Side-chain changes in a minibinder for a molybdenum cofactor carrier

The target is the molybdenum cofactor carrier from Ruegeria.

Target sequence: MKESVQKPFKIIAGGQTGVDMAALEFARDNGFPYGGWVPRGRTNEAGEIPNDFLGLKETHSADVIERTQLNVESGDATLIFVDGSKSPGTDQTAVFAKEMNKPCCVVDVSAGLDACAEQIGAWLATTNVGVLNIAGPRYSEAPDLGPLVTRILERTLTHSEP

Starting binder sequence: MLTEEEFERILERLRELFRKYAREAYEKGKDILYAGWQARKELRQEYPNLDYSEKMELYERHFEHLDKDYEREIRKARGEE

Computed backbone of the complex, before any changes:
């Protein structure tokens, strides 16, 4: 595996099940720097966030809205994956990105793996991102989305094996 | 990269900014999240070269006192001295 990023490139996410966890797992497994804010207590829908994710910091409260705000704020840009399911937390992420005037790319996974990867790649090429916040529905809202996000990120951010 | 002295100076500045925006939040009917966001935004404008890890550590340190600082400023705004 090779590091294909052009400059320091950190992935951050909120530690929730689903898209957040897929992003953190992708970063860890592919050697990207990673981090993010998680709620006080270090919990998600599945219980405790696994301790092997070392780059995470807890917010002042357990309020997931605070965690979401801090992650949008801490990233240079926000990438949001959606599949049409209802996800108030994902909606809130988009609202914060707009309010903070932060670059934001919403990717609908129904477009297919190659189209999503192309959309994200083109967006990243013009946005000069050092810290990328990744967000999307939790597992209970979109159970199939995490693995697809992993594949999209692999297609977008890593090269074929040598 | 920051010395402890530099770090503490920046942290004190963040607390000053937060007190200002806590007062503003009270006057506008906003909340503690608004105050936090505004304070951190202005801090980043004053210290644009802080890296991600430095910012996370500063914010984490400030969070230890966030509720107390906010409540104190709200009491002052109500004239409760």
């Amino acid at each position: 595996m090779k590091e294909s990023v052009q400059k320091p490139f950190k992935i951050i996410a909120g530690g929730q099940t689903g898209v957040d966890m897929a992003a953190l797992e992708f970063a860890r497994d592919n050697g990207f720097p990673y981090g993010g804010w998680v709620p006080r207590g270090r919990t998600n829908e599945a219980g405790e966030i696994p301790n092997d994710f070392l780059g995470l910091k807890e917010t002042h409260s357990a309020d997931v809205i605070e965690r979401t705000q801090l992650n949008v704020e801490s990233g240079d840009a926000t990438l949001i994956f959606v599949d049409g399911s209802k996800s108030p937390g994902t909606d809130q992420t988009a609202v914060f990105a707009k309010e903070m005037n932060k670059p934001c790319c919403v990717v609908d996974v129904s477009a297919g793996l190659d189209a999503c990867a192309e959309q994200i790649g083109a967006w990243l090429a013009t946005t000069n991102v050092g810290v990328l916040n990744i967000a999307g529905p939790r597992y209970s809202e979109a159970p199939d989305l995490g693995p697809l996000v992993t594949r999209i990120l692999e297609r977008t951010l890593t090269h074929s094996e040598p | 990269m920051l010395t402890e002295e530099e770090f503490e100076r920046i942290l004190e500045r963040l607390r000053e900014l937060f007190r200002k925006y806590a007062r503003e939040a009270y006057e506008k009917g906003k909340d503690i999240l608004y105050a936090g966001w505004q304070a951190r935004k202005e801090l980043r404008q004053e210290y644009p070269n802080l890296d991600y890890s430095e910012k996370m550590e500063l914010y984490e340190r400030h969070f230890e006192h966030l509720d107390k600082d906010y409540e104190r400023e709200i009491r002052k705004a109500r004239g409760e001295e």

All structures and binding outcomes here are computed, not measured.

Problem 1. Each round alters the best design so far, called the parent sequence. Is the W37F variant of the starting binder predicted to bind more tightly?

Solution. Yes, it is predicted to bind far more tightly. In binder helix 2, tryptophan rests against target Q69 and M100. Phenylalanine keeps both and also meets target E73, suggesting that the smaller ring fits this patch better. W37F enters the parent sequence.

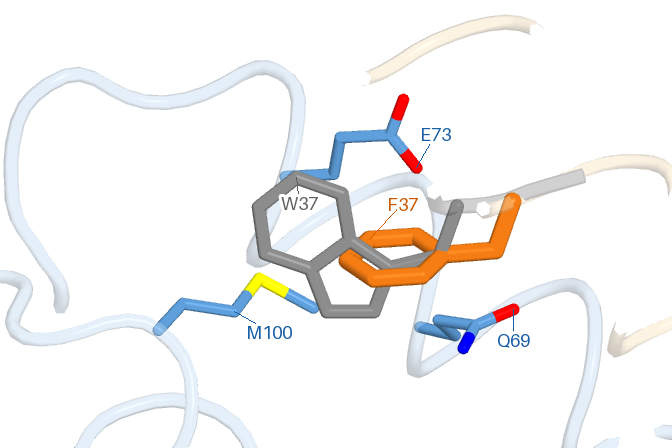
Binder W37F beside target Q69, E73 and M100, with the old side chain gray, the new one orange and target residues blue. Dashes in these pictures mark polar contacts in a single prediction; the text goes by what most predictions agree on, which may be fewer bonds.

Problem 2. Is predicted binding lost with L33A+Y59L?

Solution. Yes, it declines sharply in the model. In helix 2, alanine gives up leucine's contact with target E66, while in helix 3, position 59 still touches target W37. Binder F37 also loses target E73, and binder M56 loses target S74. Smaller side chains may loosen the interface, but neither change can be blamed alone.

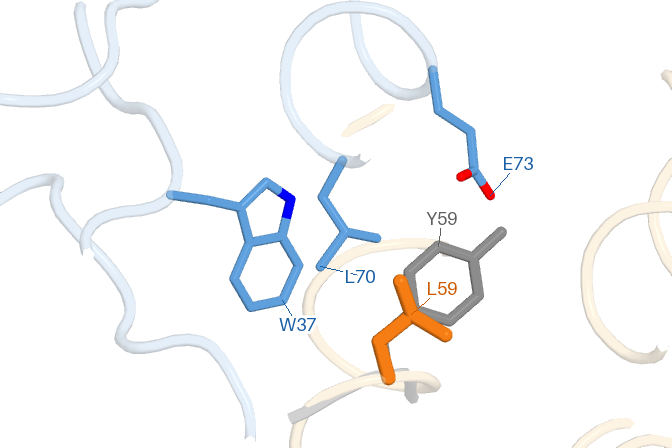
Binder Y59L with target W37, L70 and E73.

Problem 3. If Y59N were made, would binding to the target suffer?

Solution. Yes, binding is expected to suffer. Asparagine still touches target W37, as binder E60 now does too, while binder M56 parts from target S74. A small polar amide probably covers the target tryptophan less well than a tyrosine ring does.

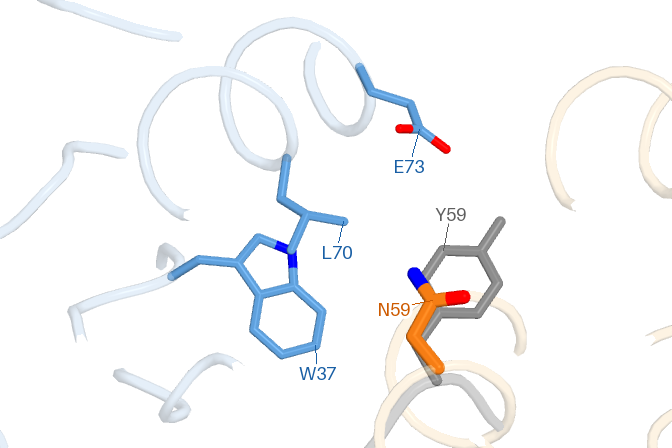
Binder Y59N with target W37, L70 and E73.

Problem 4. Does Y52E compromise recognition of the target?

Solution. Yes, predicted recognition is compromised. In helix 3, tyrosine lies against target K10, I12 and V131. Glutamate replaces that packing with a salt bridge to K10, and binder M56 again loses target S74. The charge pair apparently cannot make up for uncovering these nonpolar strand surfaces.

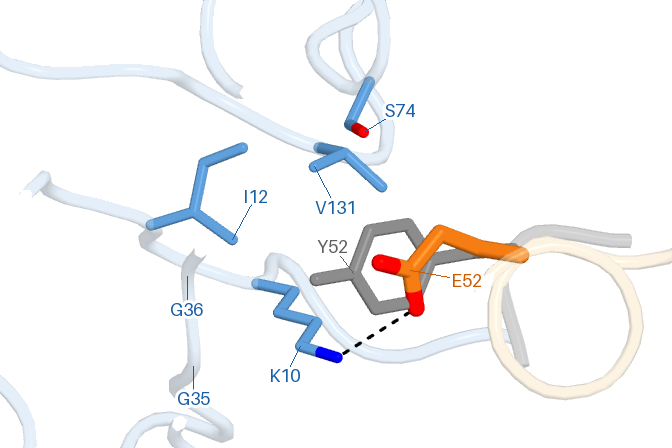
Binder Y52E with target K10, I12, G36, S74 and V131.

Problem 5. Might L66K make this a weaker binder of the target?

Solution. Yes, a weaker binder is predicted. The helix 3 leucine leans on target H60, which lysine only grazes. A flexible, charged side chain probably prefers solvent to the face of the histidine ring.

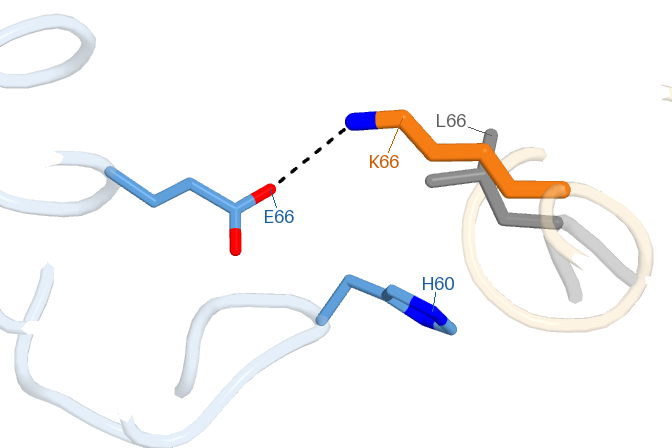
Binder L66K with target H60 and E66.

Problem 6. Which better describes the F37L variant: a stronger binder than the parent sequence, or a weaker one?

Solution. A much weaker one, by prediction. Leucine retains target E73 and M100 but loses Q69. Of tryptophan, phenylalanine and leucine, only phenylalanine spans the whole patch, so a flat ring of moderate size seems to suit it best. The parent sequence still carries only W37F.

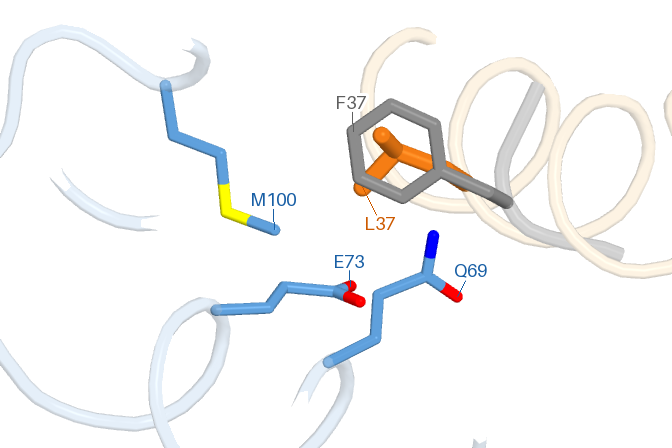
Binder F37L with target Q69, E73 and M100.

Problem 7. Does the L33P variant bind the target more tightly than the parent sequence?

Solution. No; computed binding is weaker. Leucine's packing against target E66 gives way to a glancing touch on target Q69. Proline also lacks a backbone amide hydrogen and may disturb helix 2.

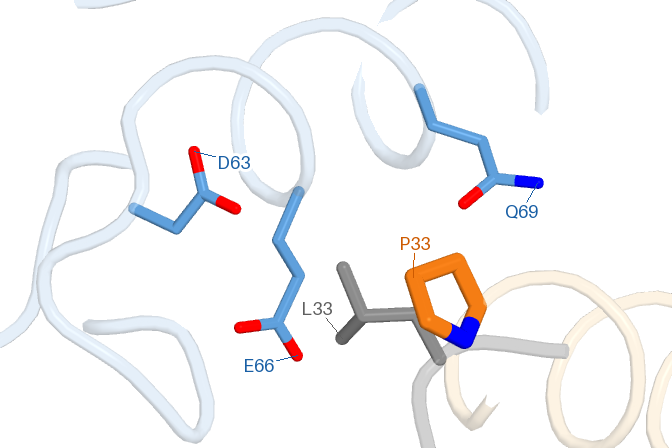
Binder L33P with target D63, E66 and Q69.

Problem 8. Is binding lost with R44L+S53D?

Solution. No, a gain is predicted. In helix 2, R44 packs and forms a salt bridge with target E73, whereas leucine finds no lasting partner. In helix 3, aspartate makes a salt bridge to target K10 where serine has no stable contact. Binder M56 loses target S74, so that contact appears dispensable. The new charge pair may outweigh the old, though this round cannot separate the changes. Both join the parent sequence.

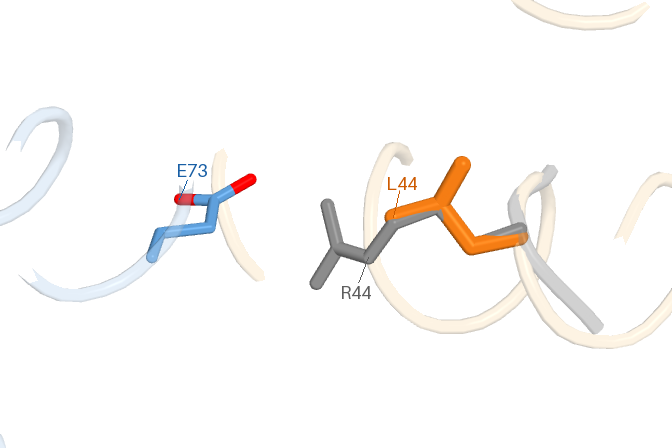
Binder R44L with target E73.

Problem 9. If A22I were made, would binding suffer?

Solution. No, it is expected to hold about steady. Position 22 is in helix 1, and neither alanine nor isoleucine there engages the target consistently, which probably explains the indifference. The parent sequence keeps A22.

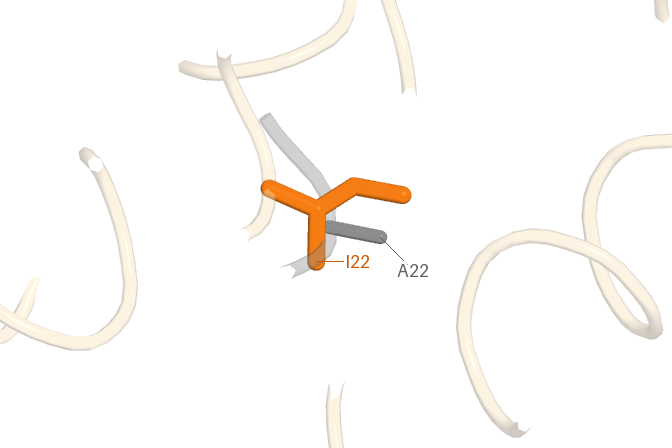
Binder A22I, with no target residue near enough to draw.

Problem 10. Does L33Y compromise recognition of the target?

Solution. No, modelled recognition is essentially unaffected. Tyrosine preserves the contact with target E66, lies against target D63, and hydrogen bonds to target S61 and D63. These additions bring no clear benefit, perhaps because the new bonds merely replace bonds to water. The change is not kept.

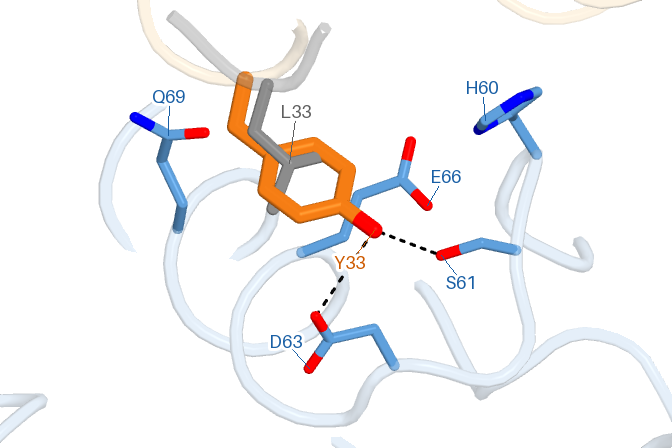
Binder L33Y with target S61, D63 and E66.

Problem 11. Could you tell me whether F63I+D67H makes this a weaker binder?

Solution. Yes, it is predicted to be far weaker. In helix 3 of the parent sequence, F63 nestles among target W37, T59, H60 and L70, while D67 touches and hydrogen bonds to H60. The variant cannot be placed reliably on the target, so its contacts are unknown. Losing the ring, the carboxylate or both could be responsible.

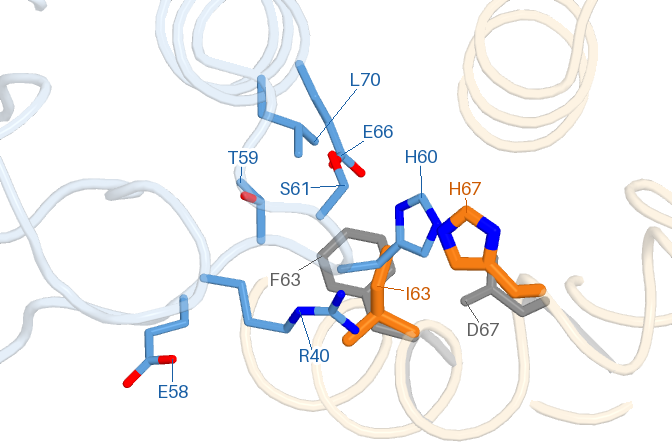
Binder F63I+D67H, laid onto the pose of the parent sequence, with target T59, H60 and L70.

Problem 12. Which better describes the L33R variant: a stronger binder than the parent sequence, or a weaker one?

Solution. A stronger binder, in the model. Where leucine meets only target E66, arginine runs along target I65, E66 and Q69 and hydrogen bonds to Q69. Its long side chain plausibly supplies packing and a polar group suited to this partly polar helix surface. L33R is carried forward.

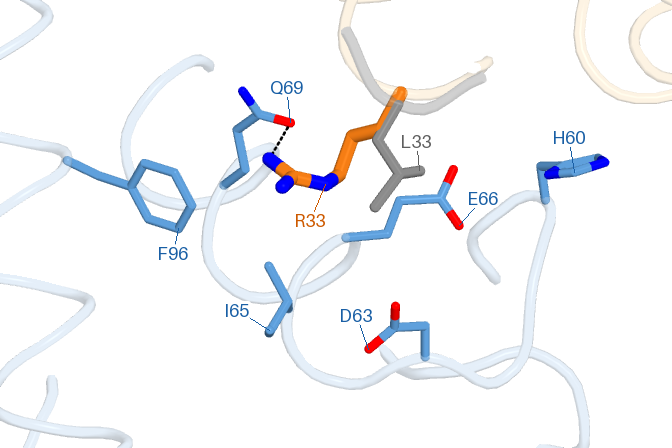
Binder L33R with target I65, E66 and Q69.

Problem 13. Does the D53N variant bind the target more tightly than the parent sequence?

Solution. No; predicted binding is far weaker. Asparagine is close to aspartate in size but lacks the charge for the salt bridge to target K10, which suggests that the charge matters here. However, the variant has no dependable modelled position, and earlier designs dock with neutral S53 alongside R44, so the lost bridge may not explain the whole drop.

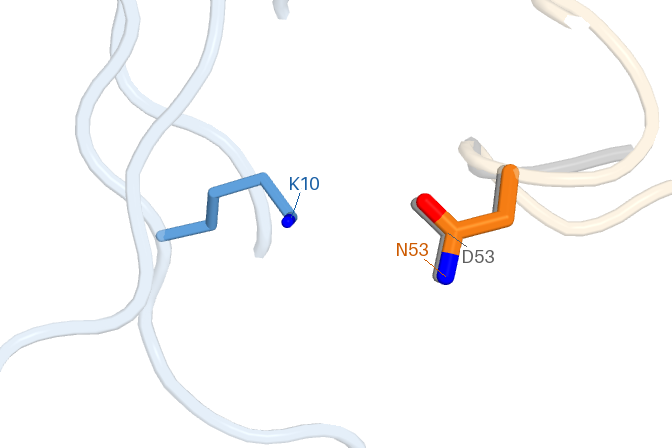
Binder D53N, laid onto the pose of the parent sequence, with target K10.

Problem 14. Is binding lost with M56H?

Solution. Yes, computed binding declines. From helix 3, methionine fits against target loop residues G36, W37 and K57. Histidine keeps W37 and K57 but misses G36, perhaps because a rigid polar ring follows this surface less closely than a flexible nonpolar chain.

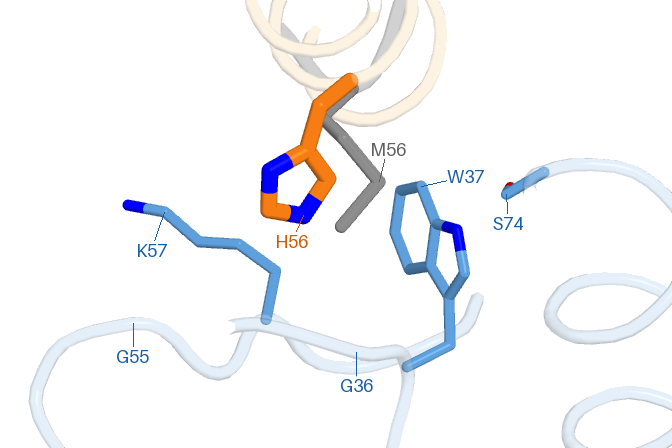
Binder M56H with target G36, W37 and K57.

Problem 15. If R33L+Y59I were made, would binding suffer?

Solution. Yes, the model says it would. Leucine touches target I65 and E66 and has a backbone hydrogen bond to Q69, but lacks arginine's packing against Q69. Isoleucine keeps target W37 and adds L70. Elsewhere, binder R40 loses target L70, binder Y52 loses its hydrogen bond to target G36, and binder D53 loses its bridge to target K10. Leucine already ranks below arginine at position 33, so the effect of Y59I itself is uncertain.

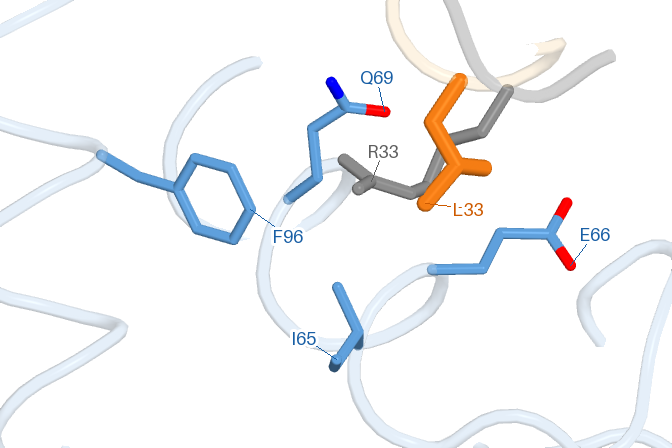
Binder R33L with target I65, E66, Q69 and F96.

Problem 16. Does Y52R compromise recognition of the target?

Solution. Yes, predicted recognition is severely compromised. Tyrosine covers target K10, I12, S74 and V131 and hydrogen bonds to the backbone of target G36. No trustworthy arrangement emerges for the arginine variant. Repulsion from K10 is possible, but glutamate also does poorly here, so loss of the aromatic side chain is a likely shared cause.

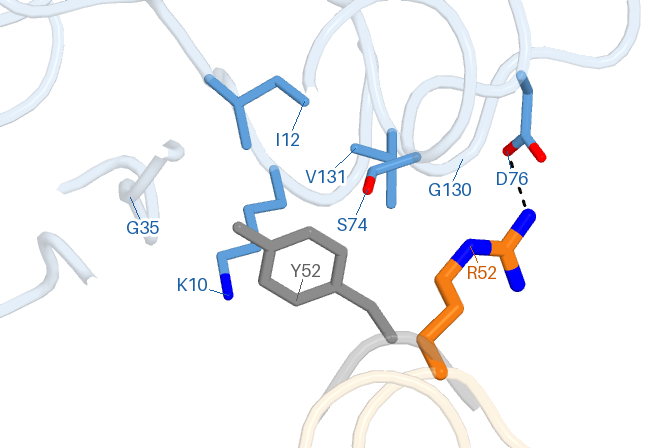
Binder Y52R, laid onto the pose of the parent sequence, with target K10, I12, S74 and V131.

The best design of the series carries L33R+W37F+R44L+S53D. It is predicted to bind far better than the starting binder, and its interface is modelled with confidence.

Final binder sequence: MLTEEEFERILERLRELFRKYAREAYEKGKDIRYAGFQARKELLQEYPNLDYDEKMELYERHFEHLDKDYEREIRKARGEE

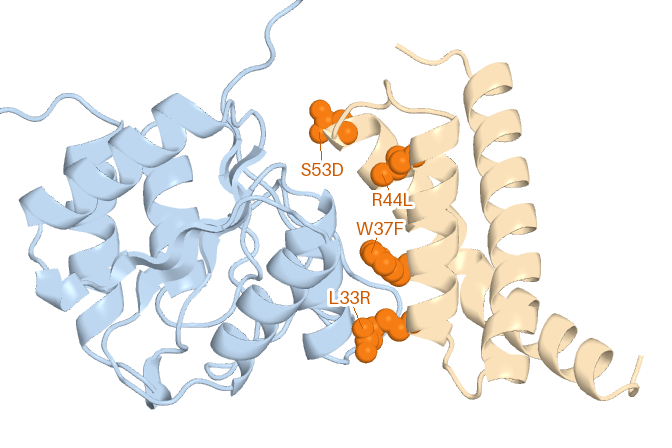
The whole final complex, with the target pale blue, the binder pale orange and side chains that differ from the start as orange spheres.

The predictions favor a binder that meets this target with helices 2 and 3. On helix 2, they favor phenylalanine at 37, against target Q69, E73 and M100, and arginine at 33, along target I65, E66 and Q69. Binder R40, never varied, keeps a salt bridge to target E73, while the bridge from binder R44 can be given up, at least when D53 comes with the change.

On helix 3, they favor tyrosine at 52 over the target's strand residues, aspartate at 53 beside target K10, methionine at 56 and tyrosine at 59 against target W37, and leucine at 66 against target H60. Binder F63 and D67, tested only together, are best retained around H60. Binder E60 pairs with target K57 but is untested.

The predictions disfavor charged side chains at binder positions 52 and 66, asparagine at 53 or 59, histidine at 56, proline at 33, and either tryptophan or leucine at 37. They do not reward every added salt bridge or hydrogen bond: polar contacts appear most useful when the aromatic and nonpolar packing around them stays intact.